Designing a minibinder against a Sel1 repeat family protein

The target is a Sel1 repeat family protein from Pseudomonadaceae.

Target sequence: MRTLNVSSFIFGLAIHCAPVFASTLSPAAEQHYEQARSSLEQAQQMLADSKGFSAGKLEVVIDNANAELQKATELGHPAAAFFQARLILNMPGSDTEKRSQACSLLESWAEKGFVAAAVMNFRKCDRSYLRFDDASPEHQAVLRALSSSLAGSDPAQAHYPFPQDASQCFGAGATEIVALSQAQFRAEAEYILGSTQQPEDADTAKRLVAWLDASADHGCQMAMDPRPFLRKLSGNQ

Starting binder: MTEEEFIKEHLETLRRILVTLGSQGVPPEAILRAIVEYLIEKNGDDDFDEDELEDEVKDDLRDEGFDDEFFD

Folding the sequences together gives this model.
Amino acid sequence: MRTLNVSSFIFGLAIHCAPVFASTLSPAAEQHYEQARSSLEQAQQMLADSKGFSAGKLEVVIDNANAELQKATELGHPAAAFFQARLILNMPGSDTEKRSQACSLLESWAEKGFVAAAVMNFRKCDRSYLRFDDASPEHQAVLRALSSSLAGSDPAQAHYPFPQDASQCFGAGATEIVALSQAQFRAEAEYILGSTQQPEDADTAKRLVAWLDASADHGCQMAMDPRPFLRKLSGNQ
Amino acid sequence: MTEEEFIKEHLETLRRILVTLGSQGVPPEAILRAIVEYLIEKNGDDDFDEDELEDEVKDDLRDEGFDDEFFD
Repeated sequence: MRTLNVSSFIFGLAIHCAPVFASTLSPAAEQHYEQARSSLEQAQQMLADSKGFSAGKLEVVIDNANAELQKATELGHPAAAFFQARLILNMPGSDTEKRSQACSLLESWAEKGFVAAAVMNFRKCDRSYLRFDDASPEHQAVLRALSSSLAGSDPAQAHYPFPQDASQCFGAGATEIVALSQAQFRAEAEYILGSTQQPEDADTAKRLVAWLDASADHGCQMAMDPRPFLRKLSGNQ
Repeated sequence: MTEEEFIKEHLETLRRILVTLGSQGVPPEAILRAIVEYLIEKNGDDDFDEDELEDEVKDDLRDEGFDDEFFD
């Protein structure tokens, strides 16, 4: 027998393992997430039922949904992690450790290409008074996570759209929650990268203009502002 | 029992409903109606006015630190 059979066997195993990691969650993680989504749909149907609903049943359905989201998150489900982090970060009075863990979870997923997690990390974990301080390590970490989220495949691609609070690109007002596609979240991330850094020199200004132009090309209304002083500094008229 | 005392008795359940549905992007108006209907079912024989109950729920959630933007 020729060595080709051994080479094909080894090559086939490596290919099989690599694609599964890049695009596929464990069946258990997906099943827990789907159960949570089903329970939340059931809760919404109960609320819409003109015949009323059982208060005890609603509470059970909500508790089941949260338990299933937690299980899916523990199994590495990116969409479950997004919603669990959103739950923690929107809860007034959540302790500092839980908030820090939620922010670390979002940053970790952003580094893996999950752009909605990167945008939420900016919105909920990057304090606004640090956003224009180039010495701020917190803001710089947020910018790196945003850049990383744009460089690779999105592990949550199949689970878009996701909710975005007060969208800078696609919202009508500060209190609006909009469901954004993956492409729309990319435009949000590009806008943040282009609009939350100081143009220290012409090379920096060129990079900021490039981000804003990409964001505008993807439909971001806030990125369409001509910004003549930034463009002049960049040398791009 | 006053409406305020009644709402506070259920406050932990209300928080779970609010934050769970909110984390899914359910509009705040729909969440508030869900909370009020939950409390009406739990009310038993008390005859709280639905509109007064809704206003009390908003006030109590604000006291718990939920943002005014949530109720717009």

Every structure and every shift in binding described here is a computed prediction, not an experimental observation.

Q: The starting binder has no reliably modelled position on the target, so the partners of E37, in its second helix, are unknown. Is predicted binding preserved, improved, or reduced following E37R?

A: Improved, and this mutant becomes the running best. The binder's R37 hydrogen-bonds to the backbone of target L47 and rests against S50 and F53. Arginine can donate a hydrogen bond to a backbone carbonyl, which glutamate cannot, and this may anchor the helix.

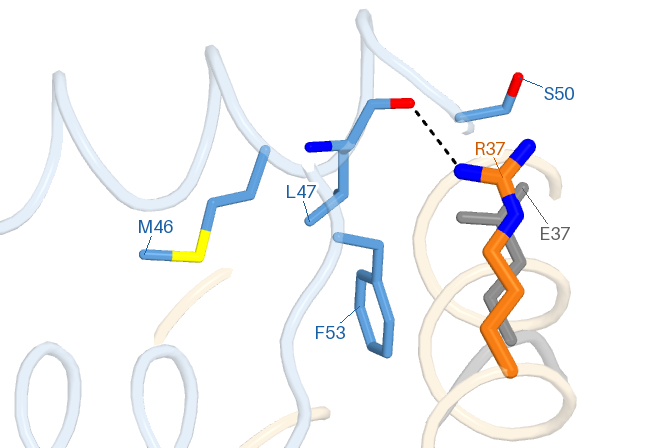
E37R near target M46, L47, S50 and F53, with the old side chain gray, the new one orange and target residues blue. These views use one predicted model apiece and draw its polar contacts as dashes; the text follows the consensus of the predictions, so the two can differ.

Q: Binder A34, one turn earlier, lies against target L47. What's the verdict on A34Y?

A: Strongly unfavourable, with much weaker predicted binding. The binder no longer settles in a dependable position, perhaps because the rigid tyrosine ring cannot fit here. Alanine stays.

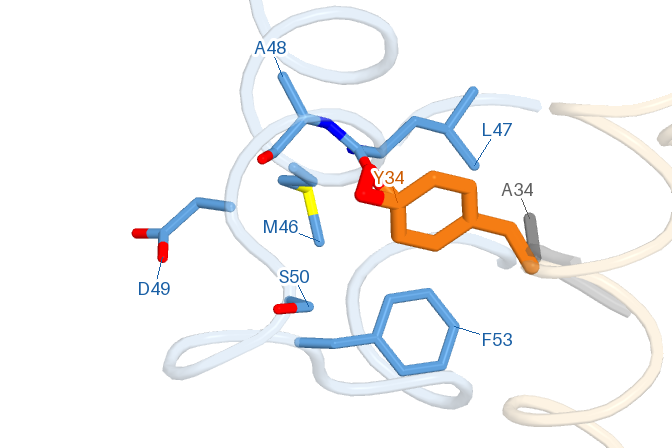
A34Y with target residues M46 through S50 and F53.

Q: D72, at the binder's tail end, only grazes target T175. What's the likely effect of D72H?

A: Likely no real change. Histidine makes fuller contact with T175, but a touch from a presumably mobile tail seems to count for little. D72 stays.

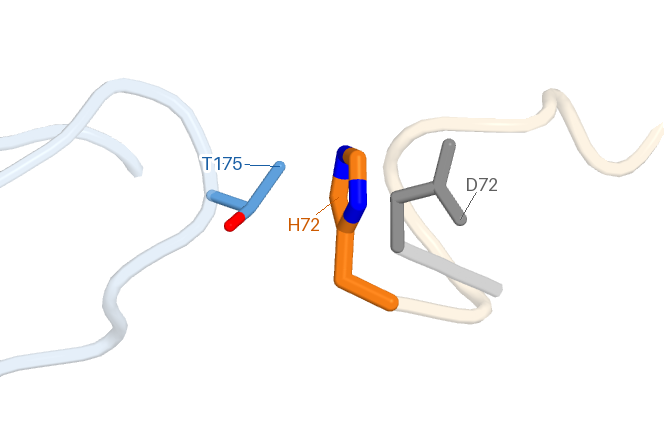
D72H beside target T175.

Q: Q24, in the binder's first helix, hydrogen-bonds to the target's R37 and lies against its L40 and F83. Is modelled binding preserved, improved, or reduced following Q24G?

A: Reduced, and the binder's placement becomes uncertain. Glycine has no side chain to supply those contacts, and it may also loosen the helix. Q24 is retained.

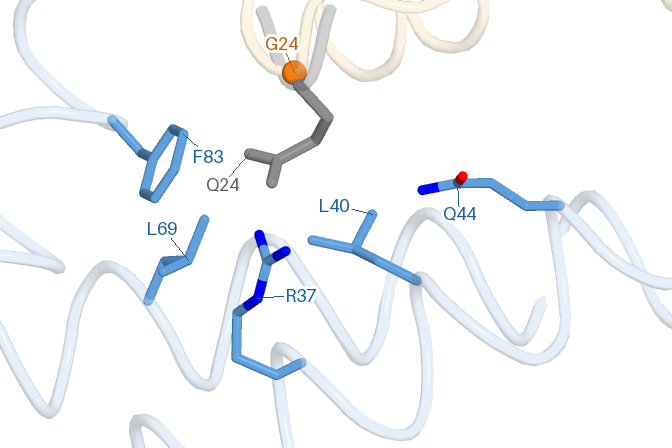
Q24G laid onto the earlier design's pose, with target R37, L40, Q44, L69 and F83.

Q: Y38, in the binder's second helix, covers target A55 and E59 and hydrogen-bonds to E59. What's the verdict on Y38R?

A: Very unfavourable: predicted binding falls sharply, and no trustworthy arrangement emerges. Arginine might seem a natural partner for E59, but the flat, largely nonpolar ring probably matters more than a complementary charge. Y38 stays.

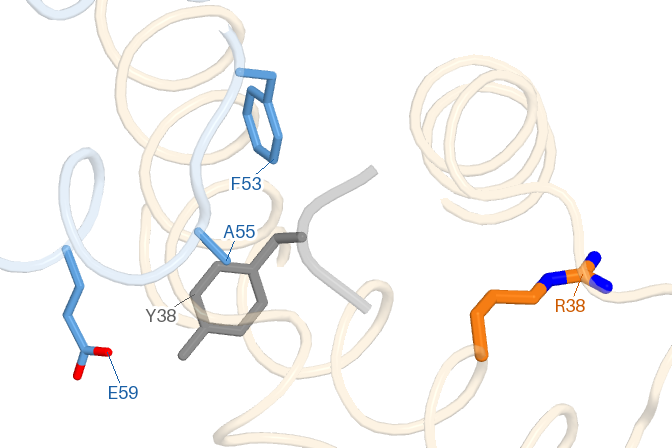
Y38R laid onto the earlier design's pose, with target F53, A55 and E59.

Q: S23, in the binder's first helix, nestles against target R86 and L87, with a backbone hydrogen bond to R86. What's the likely effect of S23E?

A: Likely a large loss in binding, so serine stays. The binder cannot be placed with any certainty. Despite the positive charge on R86, this spot may be too tight for a longer, charged side chain.

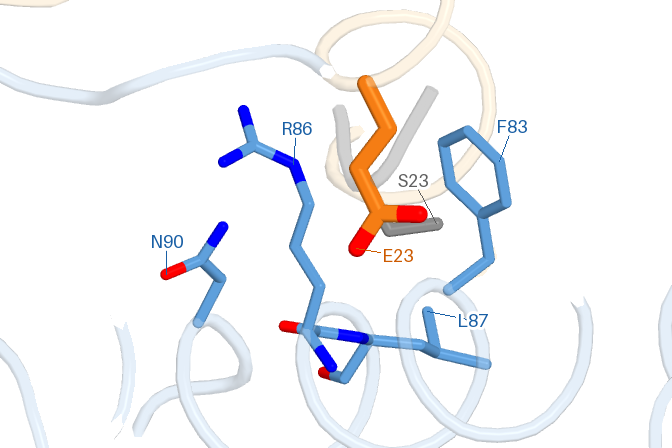
S23E among target F83, R86, L87 and N90.

Q: Next door, binder G22 just brushes target R86. Is predicted binding preserved, improved, or reduced following G22L?

A: Greatly improved, giving a new running best. The backbone of L22 hydrogen-bonds to target R86, and the binder's R37 gains a bond to the backbone of target M46. Neither involves the leucine side chain, so the benefit may come from replacing flexible glycine with a residue that steadies the helix.

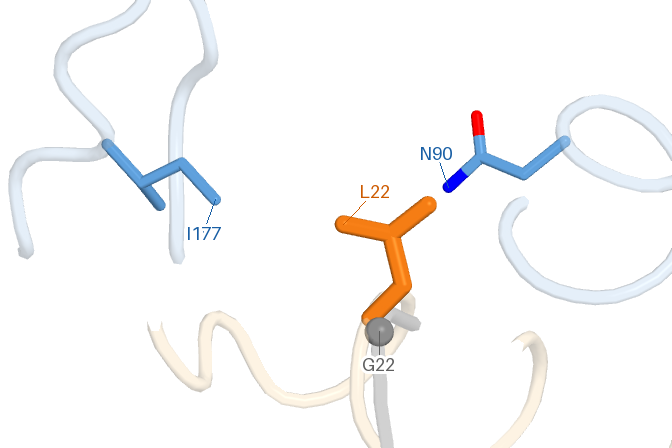
G22L with target N90 and I177.

Q: R15, in the binder's first helix, skims target M91 and P92. What's the verdict on R15K?

A: Favourable: predicted binding improves, and K15 joins the running best. Lysine keeps the positive charge and settles against M91. Its slimmer tip may let its carbon chain lie more comfortably along the methionine.

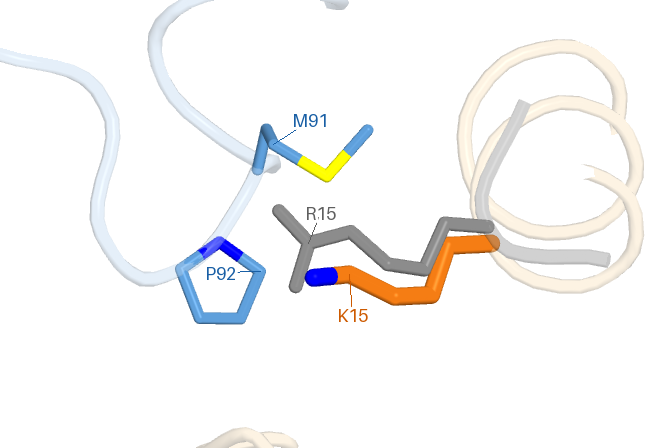
R15K beside target M91 and P92.

Q: Back to binder A34, which rests on target L47. What's the likely effect of A34L?

A: Likely no real change, and alanine stays for now. Leucine reaches target M46, L47, F53 and L58, and binder E41 picks up F53, but binder L21 loses L47. Gains and losses may cancel. This hydrophobic patch appears to accommodate leucine more readily than the longer, polar-tipped tyrosine.

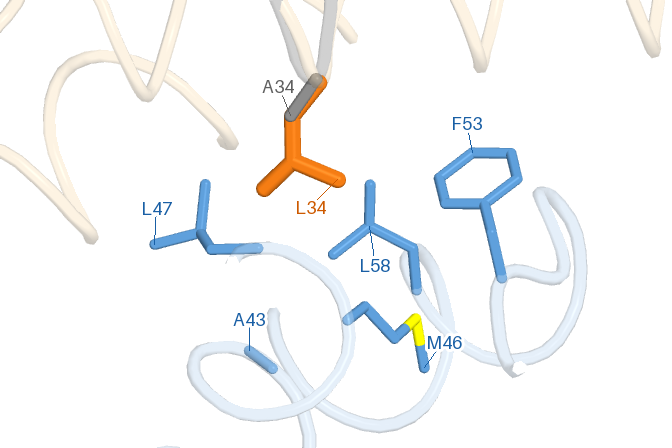
A34L among target A43, M46, L47, F53 and L58.

Q: R16, in the binder's first helix, forms a salt bridge with target D63. Is computed binding preserved, improved, or reduced following R16E?

A: Reduced. Glutamate touches target I62 and hydrogen-bonds to N66, but it puts a negative charge close to D63. Trading attraction for repulsion probably outweighs the new contacts, and R16 stays.

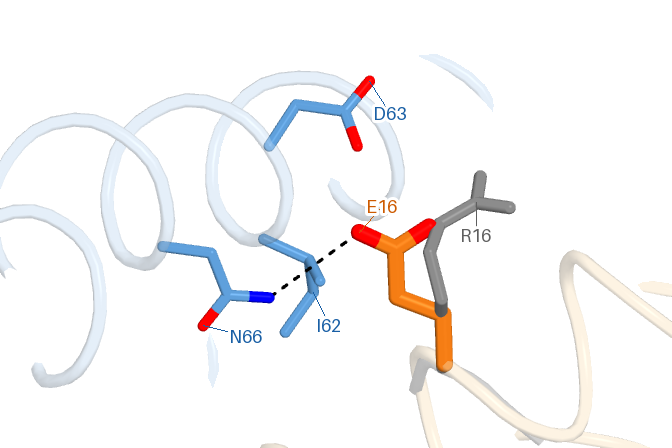
R16E near target I62, D63 and N66.

Q: Binder K15 leans on target M91, R16 pairs with target D63, and F66, in a binder loop, rests on target P92. What's the verdict on K15R, R16F and F66Y together?

A: Strongly unfavourable, with far weaker predicted binding, so none is kept. R15 and Y66 hold the same partners, while F16 lies across target I62, D63 and N66 without a salt bridge. Losing that bridge and undoing the helpful lysine are both plausible causes, but their shares cannot be separated.

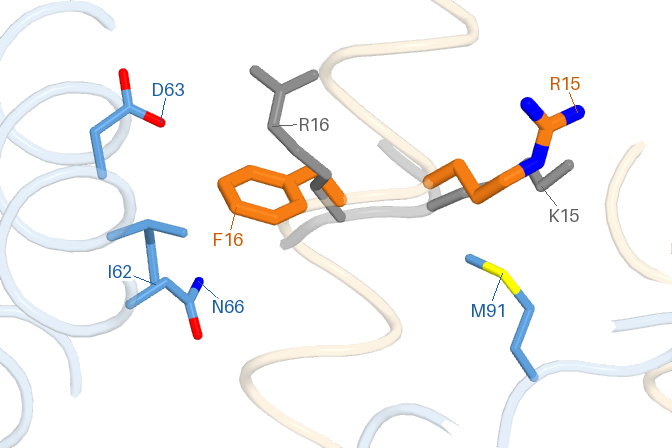
R16F and K15R with target I62, D63, N66 and M91.

Q: Binder L21 contacts target L47 and I62. K42, in the second helix, touches target A55 and forms a salt bridge with E59, while E64, in the third, grazes target P92. What's the likely effect of L21D, K42I and E64N together?

A: Likely a large loss in binding, with no dependable placement left, and the running best stands. Aspartate brings a charge to a hydrophobic surface, and isoleucine cannot form the salt bridge. Either could be costly, though no change is tested alone.

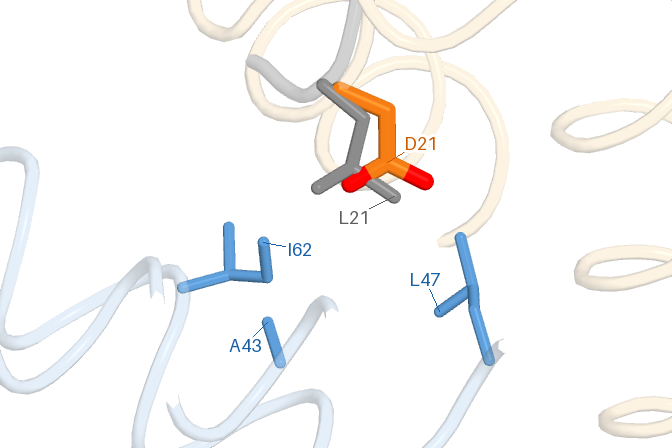
L21D laid onto the earlier design's pose, with target A43, L47 and I62.

Q: V19, in the binder's first helix, sits against target L87, N90 and M91. Is predicted binding preserved, improved, or reduced following V19I?

A: Preserved. Isoleucine meets the same residues, and binder T20 gains contact with target N66. The site seems to tolerate an extra carbon without rewarding it, so valine stays.

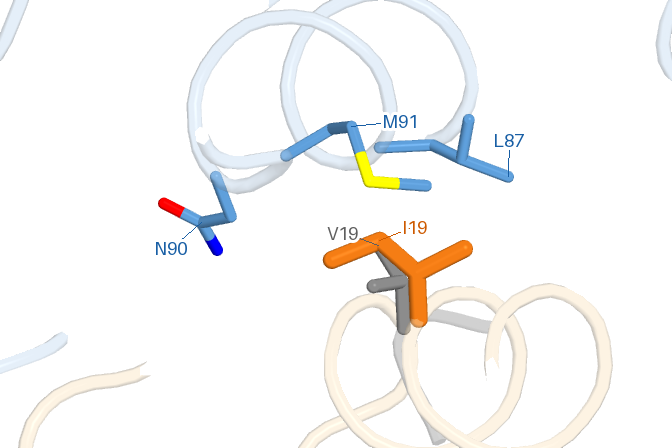
V19I against target L87, N90 and M91.

Q: In the binder's second helix, A30 brushes target L47, while E41 touches target S54 and A55 and hydrogen-bonds to the A55 backbone. E69, in the tail, skims target T175. What's the verdict on A30L, E41F and E69I together?

A: Unfavourable, with weaker predicted binding, and all are dropped. L30 still only brushes L47, F41 shifts to target G56, and I69 finds no lasting partner. Binder R16 gains a salt bridge to target E59, but binder K42 loses both E59 and A55. Disruption around positions 41 and 42 may be responsible, though no single change can be blamed.

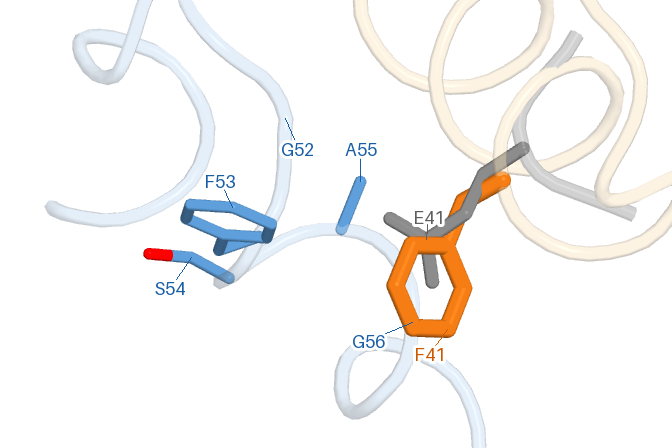
E41F beside target residues G52 through G56.

Q: L18, in the binder's first helix, has no consistent contact with the target. Binder A30 grazes target L47, and A34 rests on it. What's the likely effect of L18F, A30D and A34L together?

A: Likely a gain in binding, and all enter the running best. F18 remains off the interface, D30 meets L47 more fully, and L34 spreads over target M46, L47, F53 and L58. Binder S23 gains a hydrogen bond to target N90, binder Y38 reaches L58 and binder E41 reaches F53, while binder L21 loses L47. Since A34L alone was neutral, the gain probably needs at least one of the other changes, but we cannot say which.

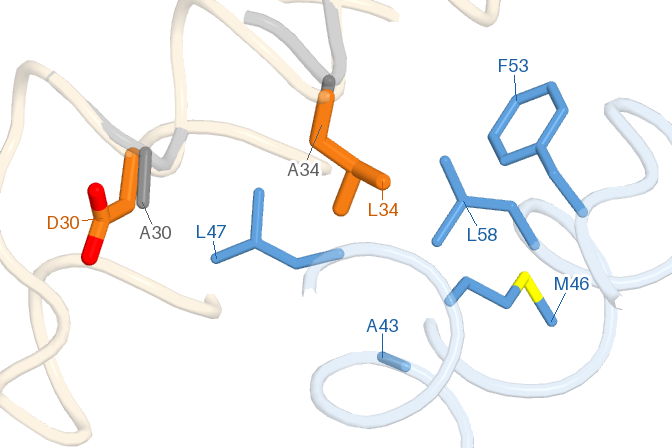
A34L and A30D with target A43, M46, L47, F53 and L58.

Q: Binder E41 now lies along target F53, S54 and A55, hydrogen-bonding to the A55 backbone. Is modelled binding preserved, improved, or reduced following E41R?

A: Greatly reduced, so E41 stays. Arginine instead bonds to the backbone of target L47 and touches S50. The binder's first helix also trades partners: T13, L21 and L22 gain target E59, Q44 and R86 respectively, while T20, L21 and S23 lose target N66, I62 and N90. Glutamate can accept a hydrogen bond from a backbone NH, as arginine's side chain cannot, and losing that anchor may let the binder slip.

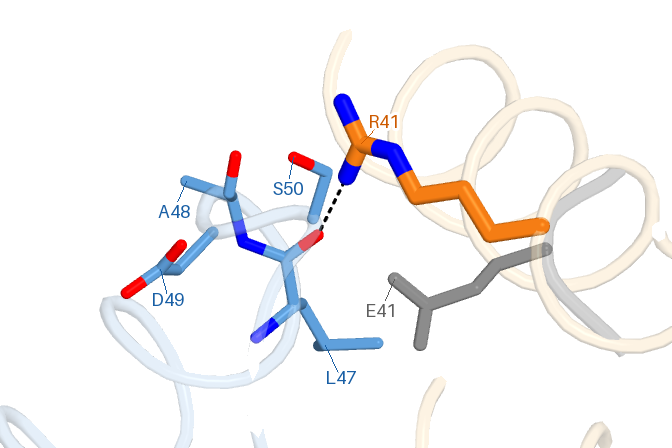
E41R with target L47, A48, D49 and S50, the old binder laid onto the new pose.

Q: Binder Y38 now covers target A55, L58 and E59, still hydrogen-bonding to E59. What's the verdict on Y38H?

A: Unfavourable, with weaker predicted binding, and tyrosine stays. Histidine keeps the same partners and even the hydrogen bond, so the contacts alone do not explain the drop. Its smaller, more polar ring may cover the surface less well.

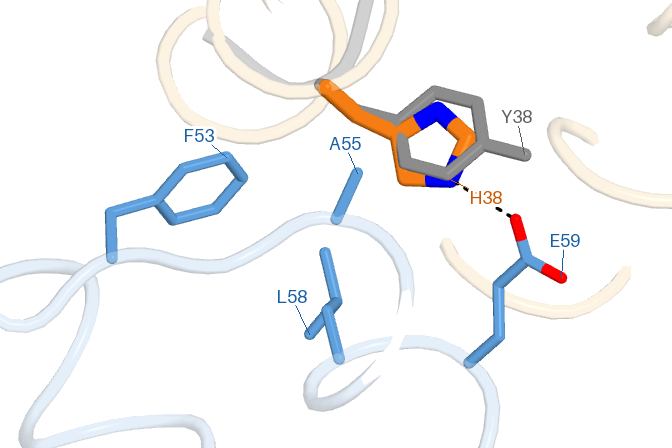
Y38H with target F53, A55, L58 and E59.

Q: With binder Y38 making those same contacts, what's the likely effect of Y38F?

A: Likely no real change, and Y38 is retained. Phenylalanine covers target A55, L58 and E59 without the hydrogen bond. Taken with arginine and histidine, this suggests that a large hydrophobic ring matters here and the hydroxyl is dispensable.

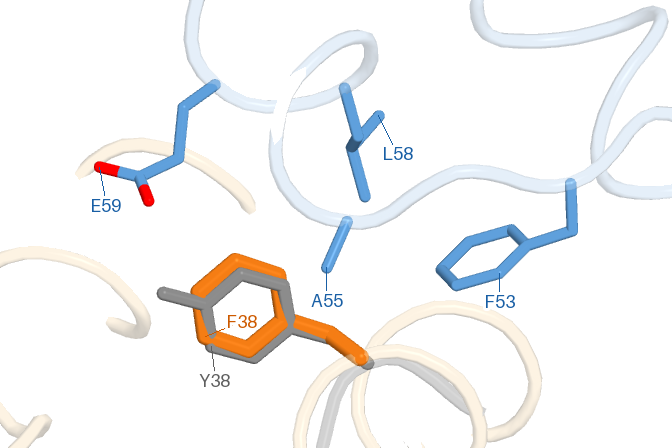
Y38F with target F53, A55, L58 and E59.

The best design overall carries R15K, L18F, G22L, A30D, A34L and E37R. It is predicted to bind far better than the starting binder, with a confidently modelled interface.

Final binder: MTEEEFIKEHLETLKRIFVTLLSQGVPPEDILRLIVRYLIEKNGDDDFDEDELEDEVKDDLRDEGFDDEFFD

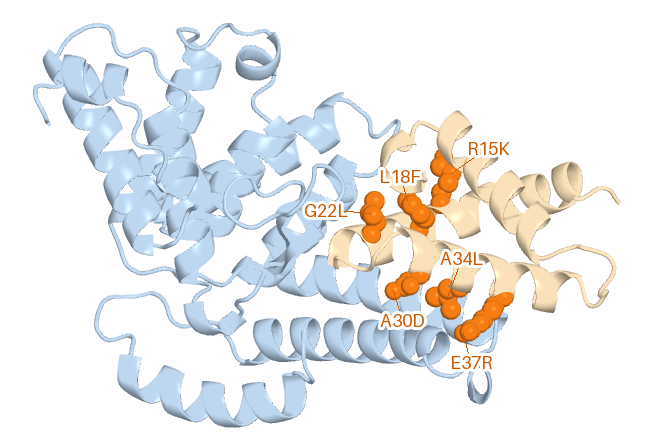
The final complex, with the target pale blue, the binder pale orange and side chains that differ from the start as orange spheres.

What, then, does this target want? The predictions favour a binder whose first two helices carry the interface. Along the first, they favour lysine over arginine at 15, a positive charge at 16 facing target D63, and valine or isoleucine at 19 against target L87 and M91. They also favour leucine over glycine at 22, a small serine at 23 beside target R86 and N90, and glutamine at 24 reaching the target's R37, L40 and F83.

Along the second helix, they favour alanine or leucine at 34 by target L47, arginine at 37 bonding to the backbone of target M46 and L47, tyrosine or phenylalanine at 38 over target A55, L58 and E59, and glutamate at 41 for the target's A55 backbone. A hydrophobic residue at 21 and lysine at 42 look worth keeping, though that evidence comes from a combined mutant.

The predictions argue against glutamate at 16 or 23, glycine at 24, tyrosine at 34, arginine or histidine at 38, and arginine at 41. Extra contacts alone, as at 34 and 72, bring no predicted gain, and an opposite charge nearby does not appear to make up for a poor fit.